Target, a TfoX N-terminal domain-containing protein from the Bacteroidota/Chlorobiota group: MNALNKYNEAGESIEGAVSSNFFGKPCFKYNGKAFLSFFQEQMVFKLTNPEIHKEAMSLTGTKLFDPSGKNRPMKQWVQIPSEYSEKLIYFAEKAKEL

Starting binder, a nanobody: QVQLQESGGGLVQAGGSLRLSCAASGRTDSIKAMGWFRQAPGKEREFVAAIYWILGTTYDADSVKGRFAISRDNAKNTVYLQMNSLKPEDTAVYYCAASVSARGPWDIERYDYWGQGTQVTVSS

Here is the predicted structure of the unmutated complex.
């Protein structure tokens, strides 16, 4: 399983992105703002553009990021299954833009 | 220390197909992207196609989009360029390249290792 490697490659591909940590969790930041993170073997993208958010949510298995697990999701953060390998850079670029 | 060896070039009639291969050897664990570039007589070396090693995401130059397809075989440390519907304008030396950076795989300046090139000649 290469989910962490997929995360690293996607984040590293984004010009200007910097690897960082928030509360012991890995993230990538652009201009000091986190846009990509990694949780439970899946990538989590901050998607503030409603059209991109809808596009991501249309992928089977994608869900809003709910780190507590108690149905309190972070509405701008979308958790996308790592199996969508060829789409991960696209969403990372879109997350970085906002 | 990465070595790249291209193969599969040759002479082909317009409308025909060729498949180029590029085998990587040496310290291949550092490779983040591989690509194909080409140089026609009297022209600068130009981007053709690239692929991210882990994610498999591909990029194609507009001039070859829909006709060429890059792919990879991670187990063999090899990338391929399937070239279909070849035109005389595709005549060039094709170079395989490998980058240790995941950024800008269309950018010739980001590539650290290069093959010696293989000639593709497309006759009318």
């Amino acid at each position: 399983m290469n989910a962490l490697n997929k995360y690293n490659e996607a984040g590293e591909s984004i010009e200007g992105a910097v690897s960082s940590n928030f509360f012991g969790k890995p993230c990538f930041k652009y201009n000091g703002k986190a846009f990509l993170s990694f949780f439970q073997e899946q990538m989590v993208f901050k998607l503030t553009n409603p059209e991109i958010h809808k596009e991501a949510m249309s992928l089977t298995g994608t869900k809003l990021f709910d780190p507590s697990g108690k149905n309190r999701p972070m509405k701008q953060w979308v958790q996308i299954p790592s199996e969508y390998s060829e789409k991960l850079i696209y969403f990372a670029e879109k997350a970085k833009e906002l | 220390q990465v070595q790249l060896q291209e193969s599969g070039g040759g002479l082909v009639q317009a409308g025909g197909s060729l498949r180029l291969s590029c085998a990587a050897s040496g310290r291949t664990d550092s490779i983040k992207a591989m690509g194909w570039f080409r140089q026609a007589p009297g022209k600068e070396r130009e981007f053709v196609a690239a692929i991210y090693w882990i994610l498999g995401t591909t990029y194609d130059a507009d001039s070859v989009k829909g006709r060429f397809a890059i792919s990879r075989d991670n187990a063999k440390n090899t990338v391929y360029l399937q070239m279909n519907s070849l035109k005389p304008e595709d005549t060039a030396v094709y170079y395989c390249a490998a980058s240790v950076s995941a950024r800008g795989p269309w950018d010739i300046e980001r590539y650290d290792y290069w093959g010696q090139g293989t000639q593709v000649t497309v006759s009318s």

The site is mostly helical, covering target N2 to S13 and S85 to E93, plus loop residue E15 and strand residue M43. The nanobody starts with CDR2 against target E9 and I89, and salt bridges from its K32 and R110 to target E12 and E15. Numbering runs sequentially along each chain, without an antibody scheme.

Every structure and outcome here is computed, with nothing measured in the lab. Each candidate carries swaps in the parent sequence, the best binder so far.

## Y52R and W106Y

Problem: Is it correct to say that Y52R in CDR2 with W106Y in CDR3 outperforms the parent sequence?

Solution: Incorrect; predicted binding is far weaker. Y52 packs against target E9, S13 and I89, while W106 has no consistent contact. The candidate cannot be placed reliably. Losing the tyrosine ring may matter, but the two swaps cannot be separated.

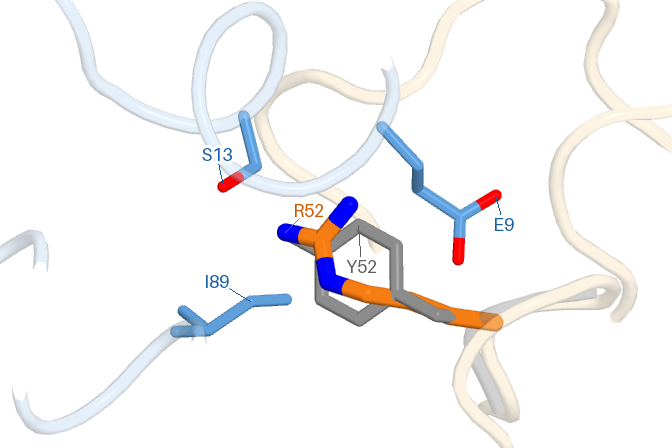
Y52R near target E9, S13 and I89, with the old side chain gray, the new one orange and target residues blue. The close-ups each come from a single predicted structure, whose polar contacts are dashed; some don't hold up in repeat predictions, and the text doesn't count them.

## W53G

Problem: Does W53G in CDR2 raise, lower or preserve binding?

Solution: It lowers predicted binding sharply. W53 only grazes target E9, so contacts don't explain why no dependable pose emerges. Glycine may leave the loop too flexible.

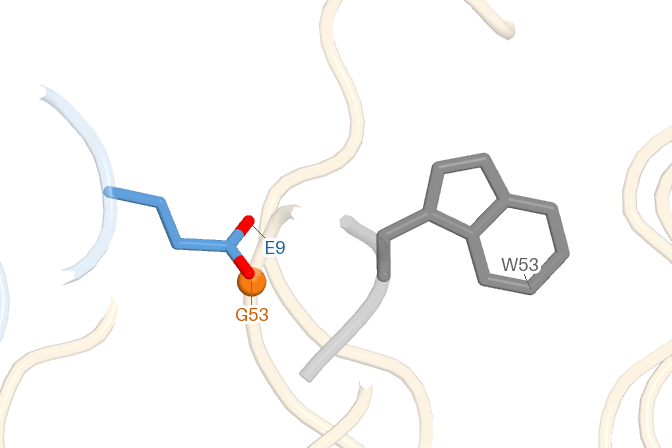
W53G laid onto the earlier design's pose, beside target E9.

## Y52T and Y59N

Problem: How does binding shift, if at all, with Y52T and Y59N in CDR2?

Solution: It shifts far downward in the prediction, and the pose becomes uncertain. Y59 merely brushes target I89, whereas Y52 packs against three residues. Both candidates lacking Y52 fare badly, which suggests the ring matters, though neither isolates it.

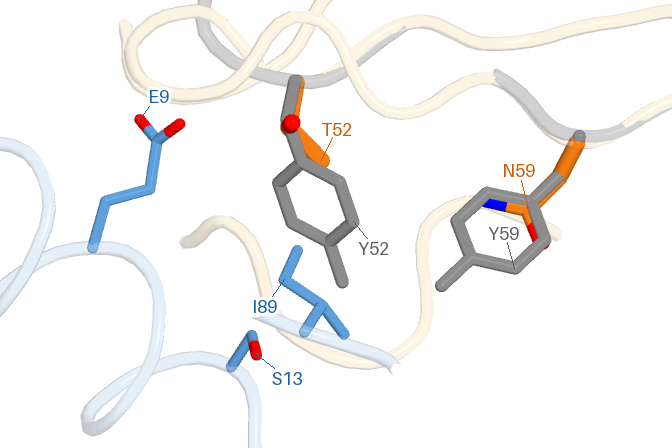
Y52T and Y59N laid onto the earlier design's pose, near target E9, S13 and I89.

## L55W

Problem: Could L55W in CDR2 cost the binder some of its grip?

Solution: Yes, the predicted grip loosens greatly. L55 nestles among target K6, E9, A10, S85, L88 and I89, and its backbone hydrogen-bonds to E9. Tryptophan gives no convincing pose, probably because its rigid rings are too large for this pocket between helices.

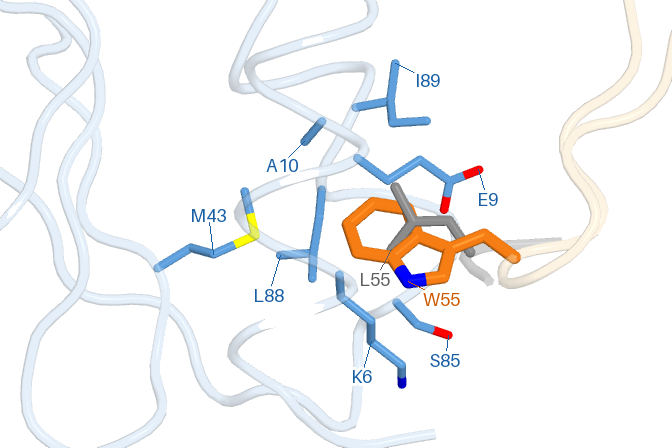
L55W among target K6, E9, A10, M43, S85, L88 and I89.

## R103S

Problem: Is R103S in CDR3 bad news for binding?

Solution: No, good news: predicted binding rises. Arginine hydrogen-bonds to the backbone of target E12 and A17 and lies against S13 and E15. Serine keeps the S13 contact and hydrogen-bonds to E15, although binder A102 loses touch with S13. A small hydroxyl may suit this loop better than a long side chain. R103S joins the parent sequence.

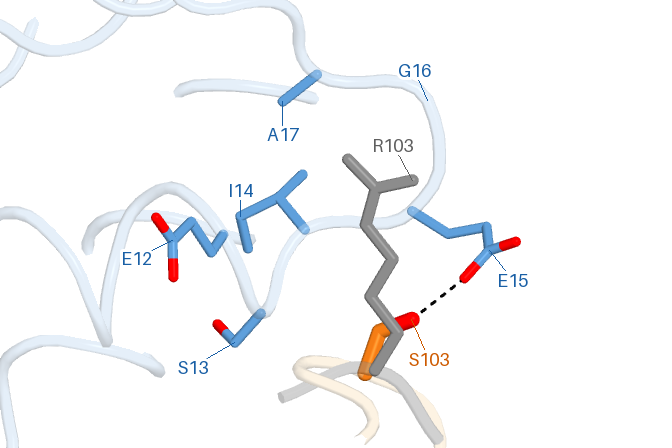
R103S beside target residues E12 to A17.

## S103W

Problem: Is it correct to say that S103W improves on the new parent sequence?

Solution: Incorrect; it is predicted to underperform badly. Serine's contacts with target S13 and E15 give way to an unreliable pose. Since arginine fits here, the difficulty may be tryptophan's rigid breadth.

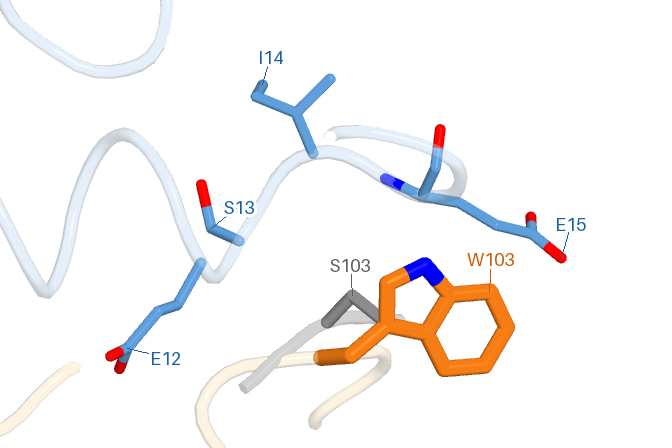
S103W beside target E12, S13, I14 and E15.

## I54S

Problem: Does I54S in CDR2 raise, lower or preserve binding?

Solution: It lowers predicted binding. Isoleucine covers target M1, N5, K6 and E9. Serine loses M1 but keeps the backbone hydrogen bond to E9 and adds another. Binder A102 gains contact with E9, yet Y52 loses it, S103 leaves target S13, and R110's salt bridge to E15 breaks. Nonpolar packing seems worth more here than the extra bond.

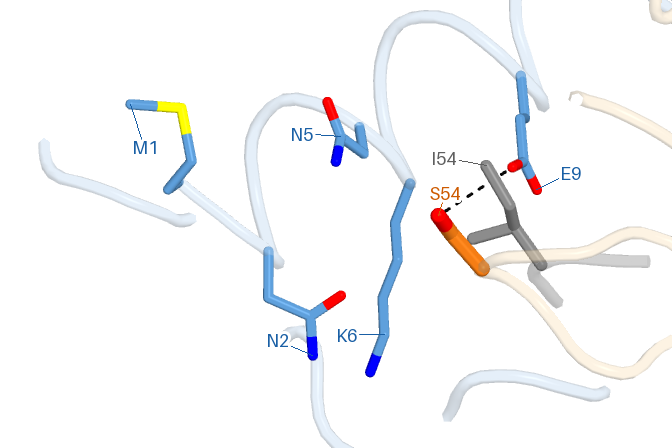
I54S against target M1, N2, N5, K6 and E9.

## T57S

Problem: How does binding shift, if at all, with T57S in CDR2?

Solution: The computed shift is downward. Threonine packs against target I89. Serine instead hydrogen-bonds to the backbone of target E86, and binder Y59 gains a bond to E93. These apparently cannot replace what threonine's methyl group offers a hydrophobic neighbor.

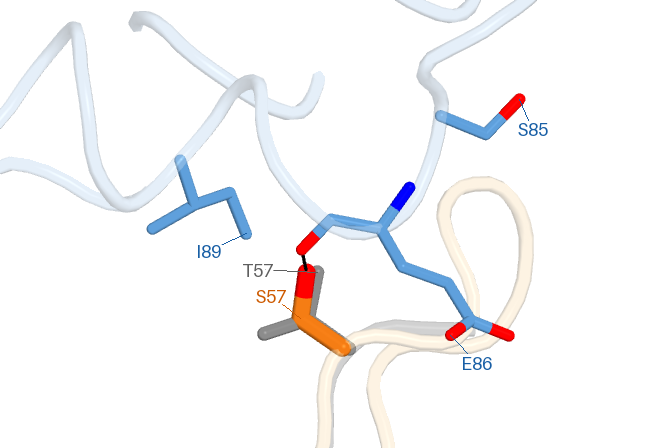
T57S near target S85, E86 and I89.

## A102R

Problem: Could A102R in CDR3 cost the binder some grip?

Solution: Yes, the modelled grip loosens drastically. Alanine rests against target E12, and arginine yields no trustworthy pose. The charges are complementary, but there may be too little room for them to pair.

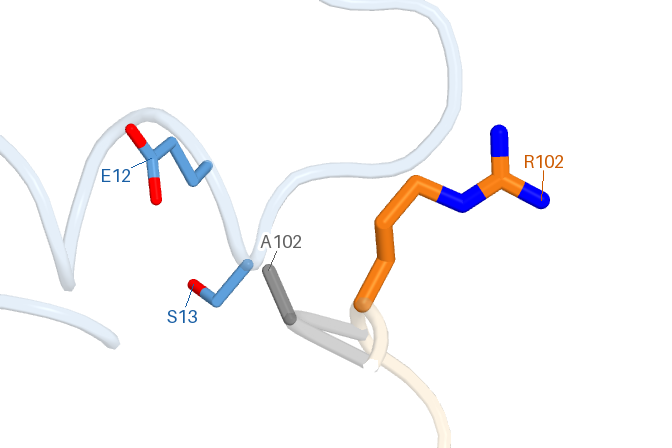
A102R beside target E12 and S13.

## G56R

Problem: Is G56R in CDR2 bad news for binding?

Solution: Yes, predicted binding suffers. Like glycine, arginine only skims target E86, forming no salt bridge. Binder T57 loses target I89, and S103 loses its bond to E15. Perhaps glycine permits a turn that positions its neighbors.

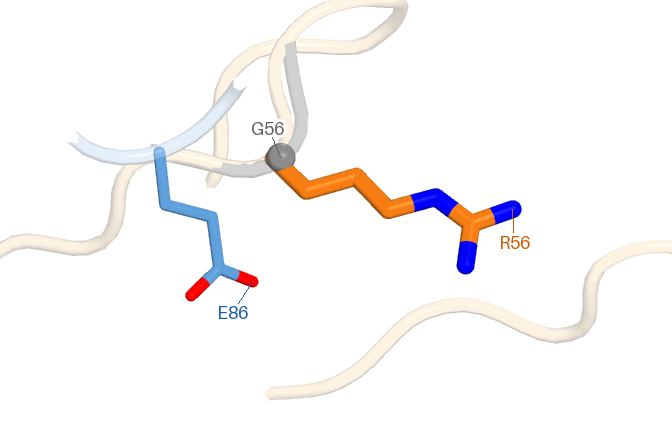
G56R near target E86.

## L55M

Problem: Is it correct to say that L55M outperforms the parent sequence?

Solution: Correct; it is predicted to bind better. Methionine keeps leucine's pocket contacts and the backbone bond to target E9, while binder Y59 gains a hydrogen bond to target E93. A slender, flexible chain may settle in better than branched leucine or bulky tryptophan. L55M is carried forward.

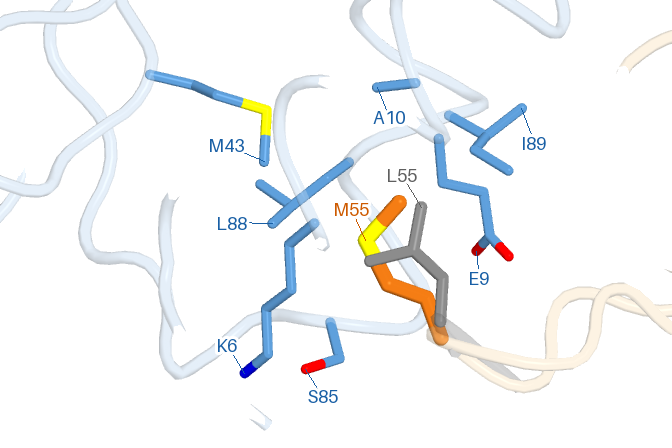
L55M among target K6, E9, A10, M43, S85, L88 and I89.

## S103W alongside M55

Problem: With M55 in place, does S103W raise, lower or preserve binding?

Solution: It lowers predicted binding steeply. Serine touches target S13 in this parent sequence, and tryptophan again leaves the pose unresolved. The change in CDR2 does not appear to make room for it.

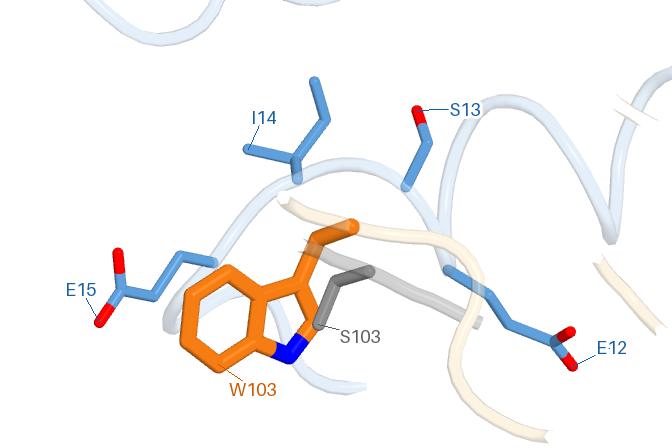
S103W next to target residues E12 to E15.

## T57M

Problem: How does binding shift, if at all, with T57M?

Solution: It is predicted to shift far downward. Threonine sits against target I89, while methionine gives no credible pose. With serine also weaker, this position seems to favor threonine's compact, branched shape.

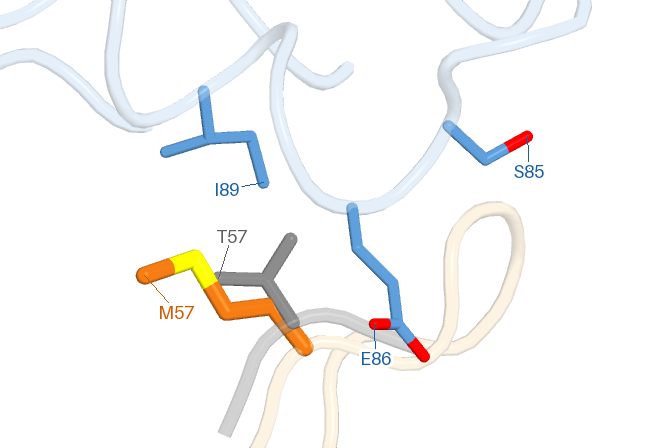
T57M near target S85, E86 and I89.

## W53K and G104R

Problem: Could W53K in CDR2 with G104R in CDR3 cost the binder some grip?

Solution: No, the predicted grip tightens. K53 makes a backbone hydrogen bond to target E9, which tryptophan hardly reached. R104 forms a salt bridge with target E15, where glycine had no lasting contact. Binder Y59 loses its bond to E93. Added positive charge plausibly suits this acidic patch, though neither swap can be credited alone. Both enter the parent sequence.

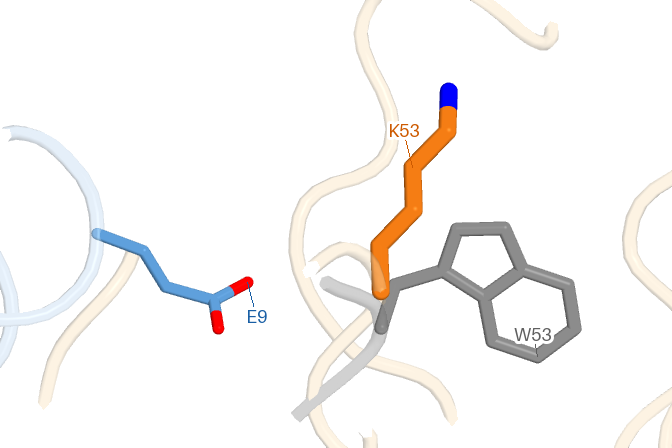
W53K beside target E9.

## M55L

Problem: Is returning to leucine with M55L bad news for binding?

Solution: Yes, predicted binding falls. Leucine touches the same pocket residues, but binder K53 loses its bond to target E9, and T57 comes away from I89. Methionine may help by seating the surrounding loop.

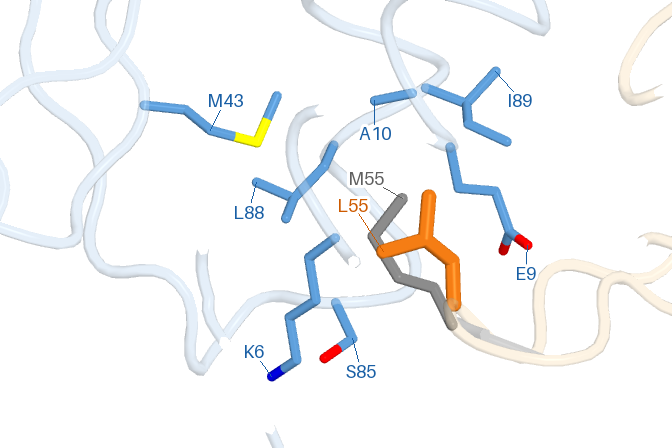
M55L among target K6, E9, A10, M43, S85, L88 and I89.

## A102P

Problem: Is it correct to say that A102P outperforms the parent sequence?

Solution: Incorrect; predicted performance is about on par. Proline rests against target E12 as alanine does, so a compact residue seems sufficient. The parent sequence keeps alanine.

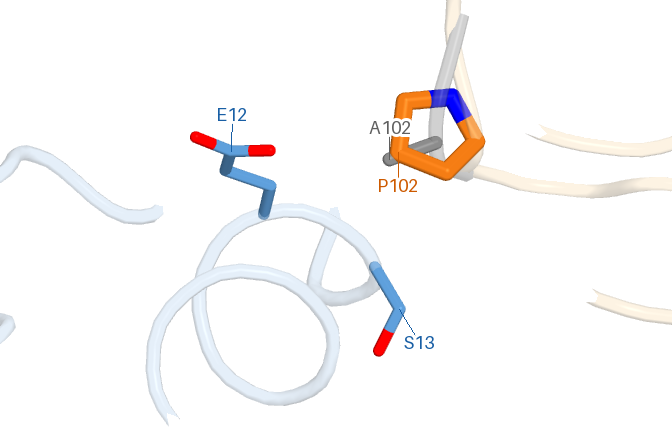
A102P beside target E12 and S13.

## M55L and A102P

Problem: Do M55L and A102P together raise, lower or preserve binding?

Solution: They lower predicted binding greatly. L55 keeps the pocket contacts, and P102 touches target S13 as well as E12. However, the K53 bond to target E9 and the T57 contact with I89 vanish, as does binder K32's salt bridge to E12. The drop exceeds that of M55L alone, so a swap harmless by itself may become costly in company.

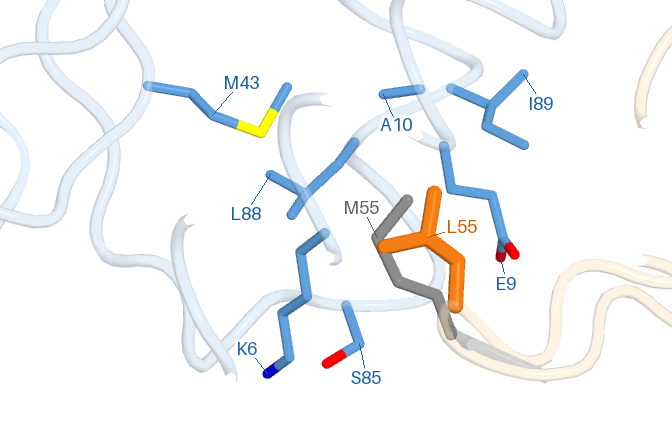
M55L in the pocket of target K6, E9, A10, M43, S85, L88 and I89.

## M55L and S103W

Problem: How does binding shift, if at all, with M55L and S103W?

Solution: It shifts far downward in the prediction. L55 retains the pocket, W103 packs against and hydrogen-bonds to target E15, and binder A102 picks up S13. But W103 lacks serine's S13 contact, R104 loses its salt bridge to E15, and K53 and T57 again lose their contacts. Tryptophan may crowd out the neighboring arginine.

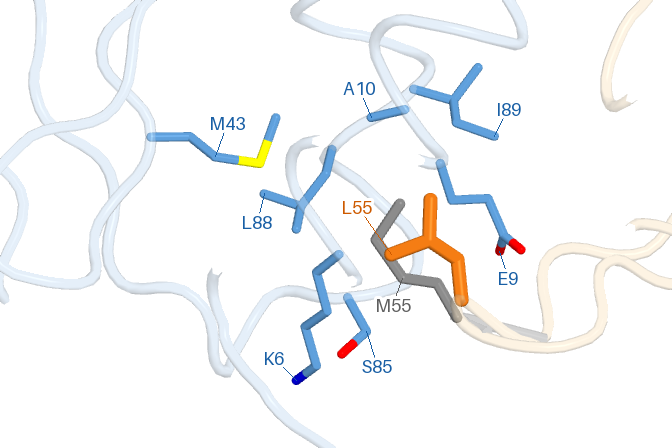
M55L surrounded by target K6, E9, A10, M43, S85, L88 and I89.

## What this target wants

The best design carries W53K, L55M, R103S and G104R. It is predicted to bind far better than the starting nanobody, with moderate confidence in the modelled interface.

Final sequence: QVQLQESGGGLVQAGGSLRLSCAASGRTDSIKAMGWFRQAPGKEREFVAAIYKIMGTTYDADSVKGRFAISRDNAKNTVYLQMNSLKPEDTAVYYCAASVSASRPWDIERYDYWGQGTQVTVSS

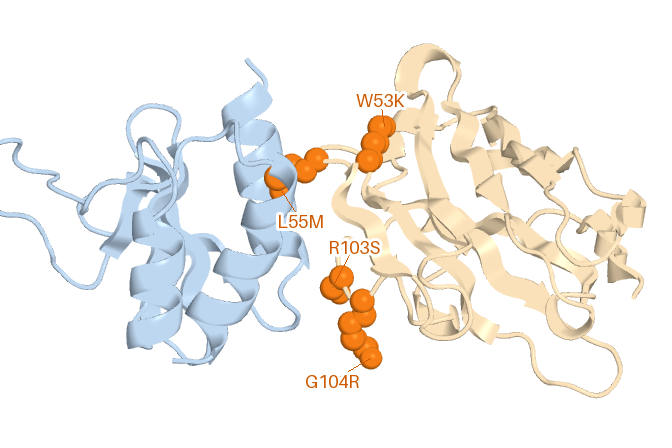
The final complex, with the target pale blue, the binder pale orange and side chains that differ from the start as orange spheres.

The predictions favor a close-fitting CDR2 against the target's helices. Binder position 55 does best with flexible, hydrophobic methionine in the pocket, supported by nonpolar I54, compact T57, glycine at 56 and probably aromatic Y52. The backbone at binder positions 53 to 55 hydrogen-bonds to target E9.

Along the acidic patch, the predictions favor a compact residue at binder position 102, serine at 103, and positive charges that can reach a partner: K32 to target E12, and R104 and R110 to target E15. K53 and R104 are supported only as a pair.

They argue against tryptophan at 55 or 103, glycine at 53, arginine at 56 or 102, methionine at 57, and trading the packing at 54 or 57 for serine's hydrogen bonds.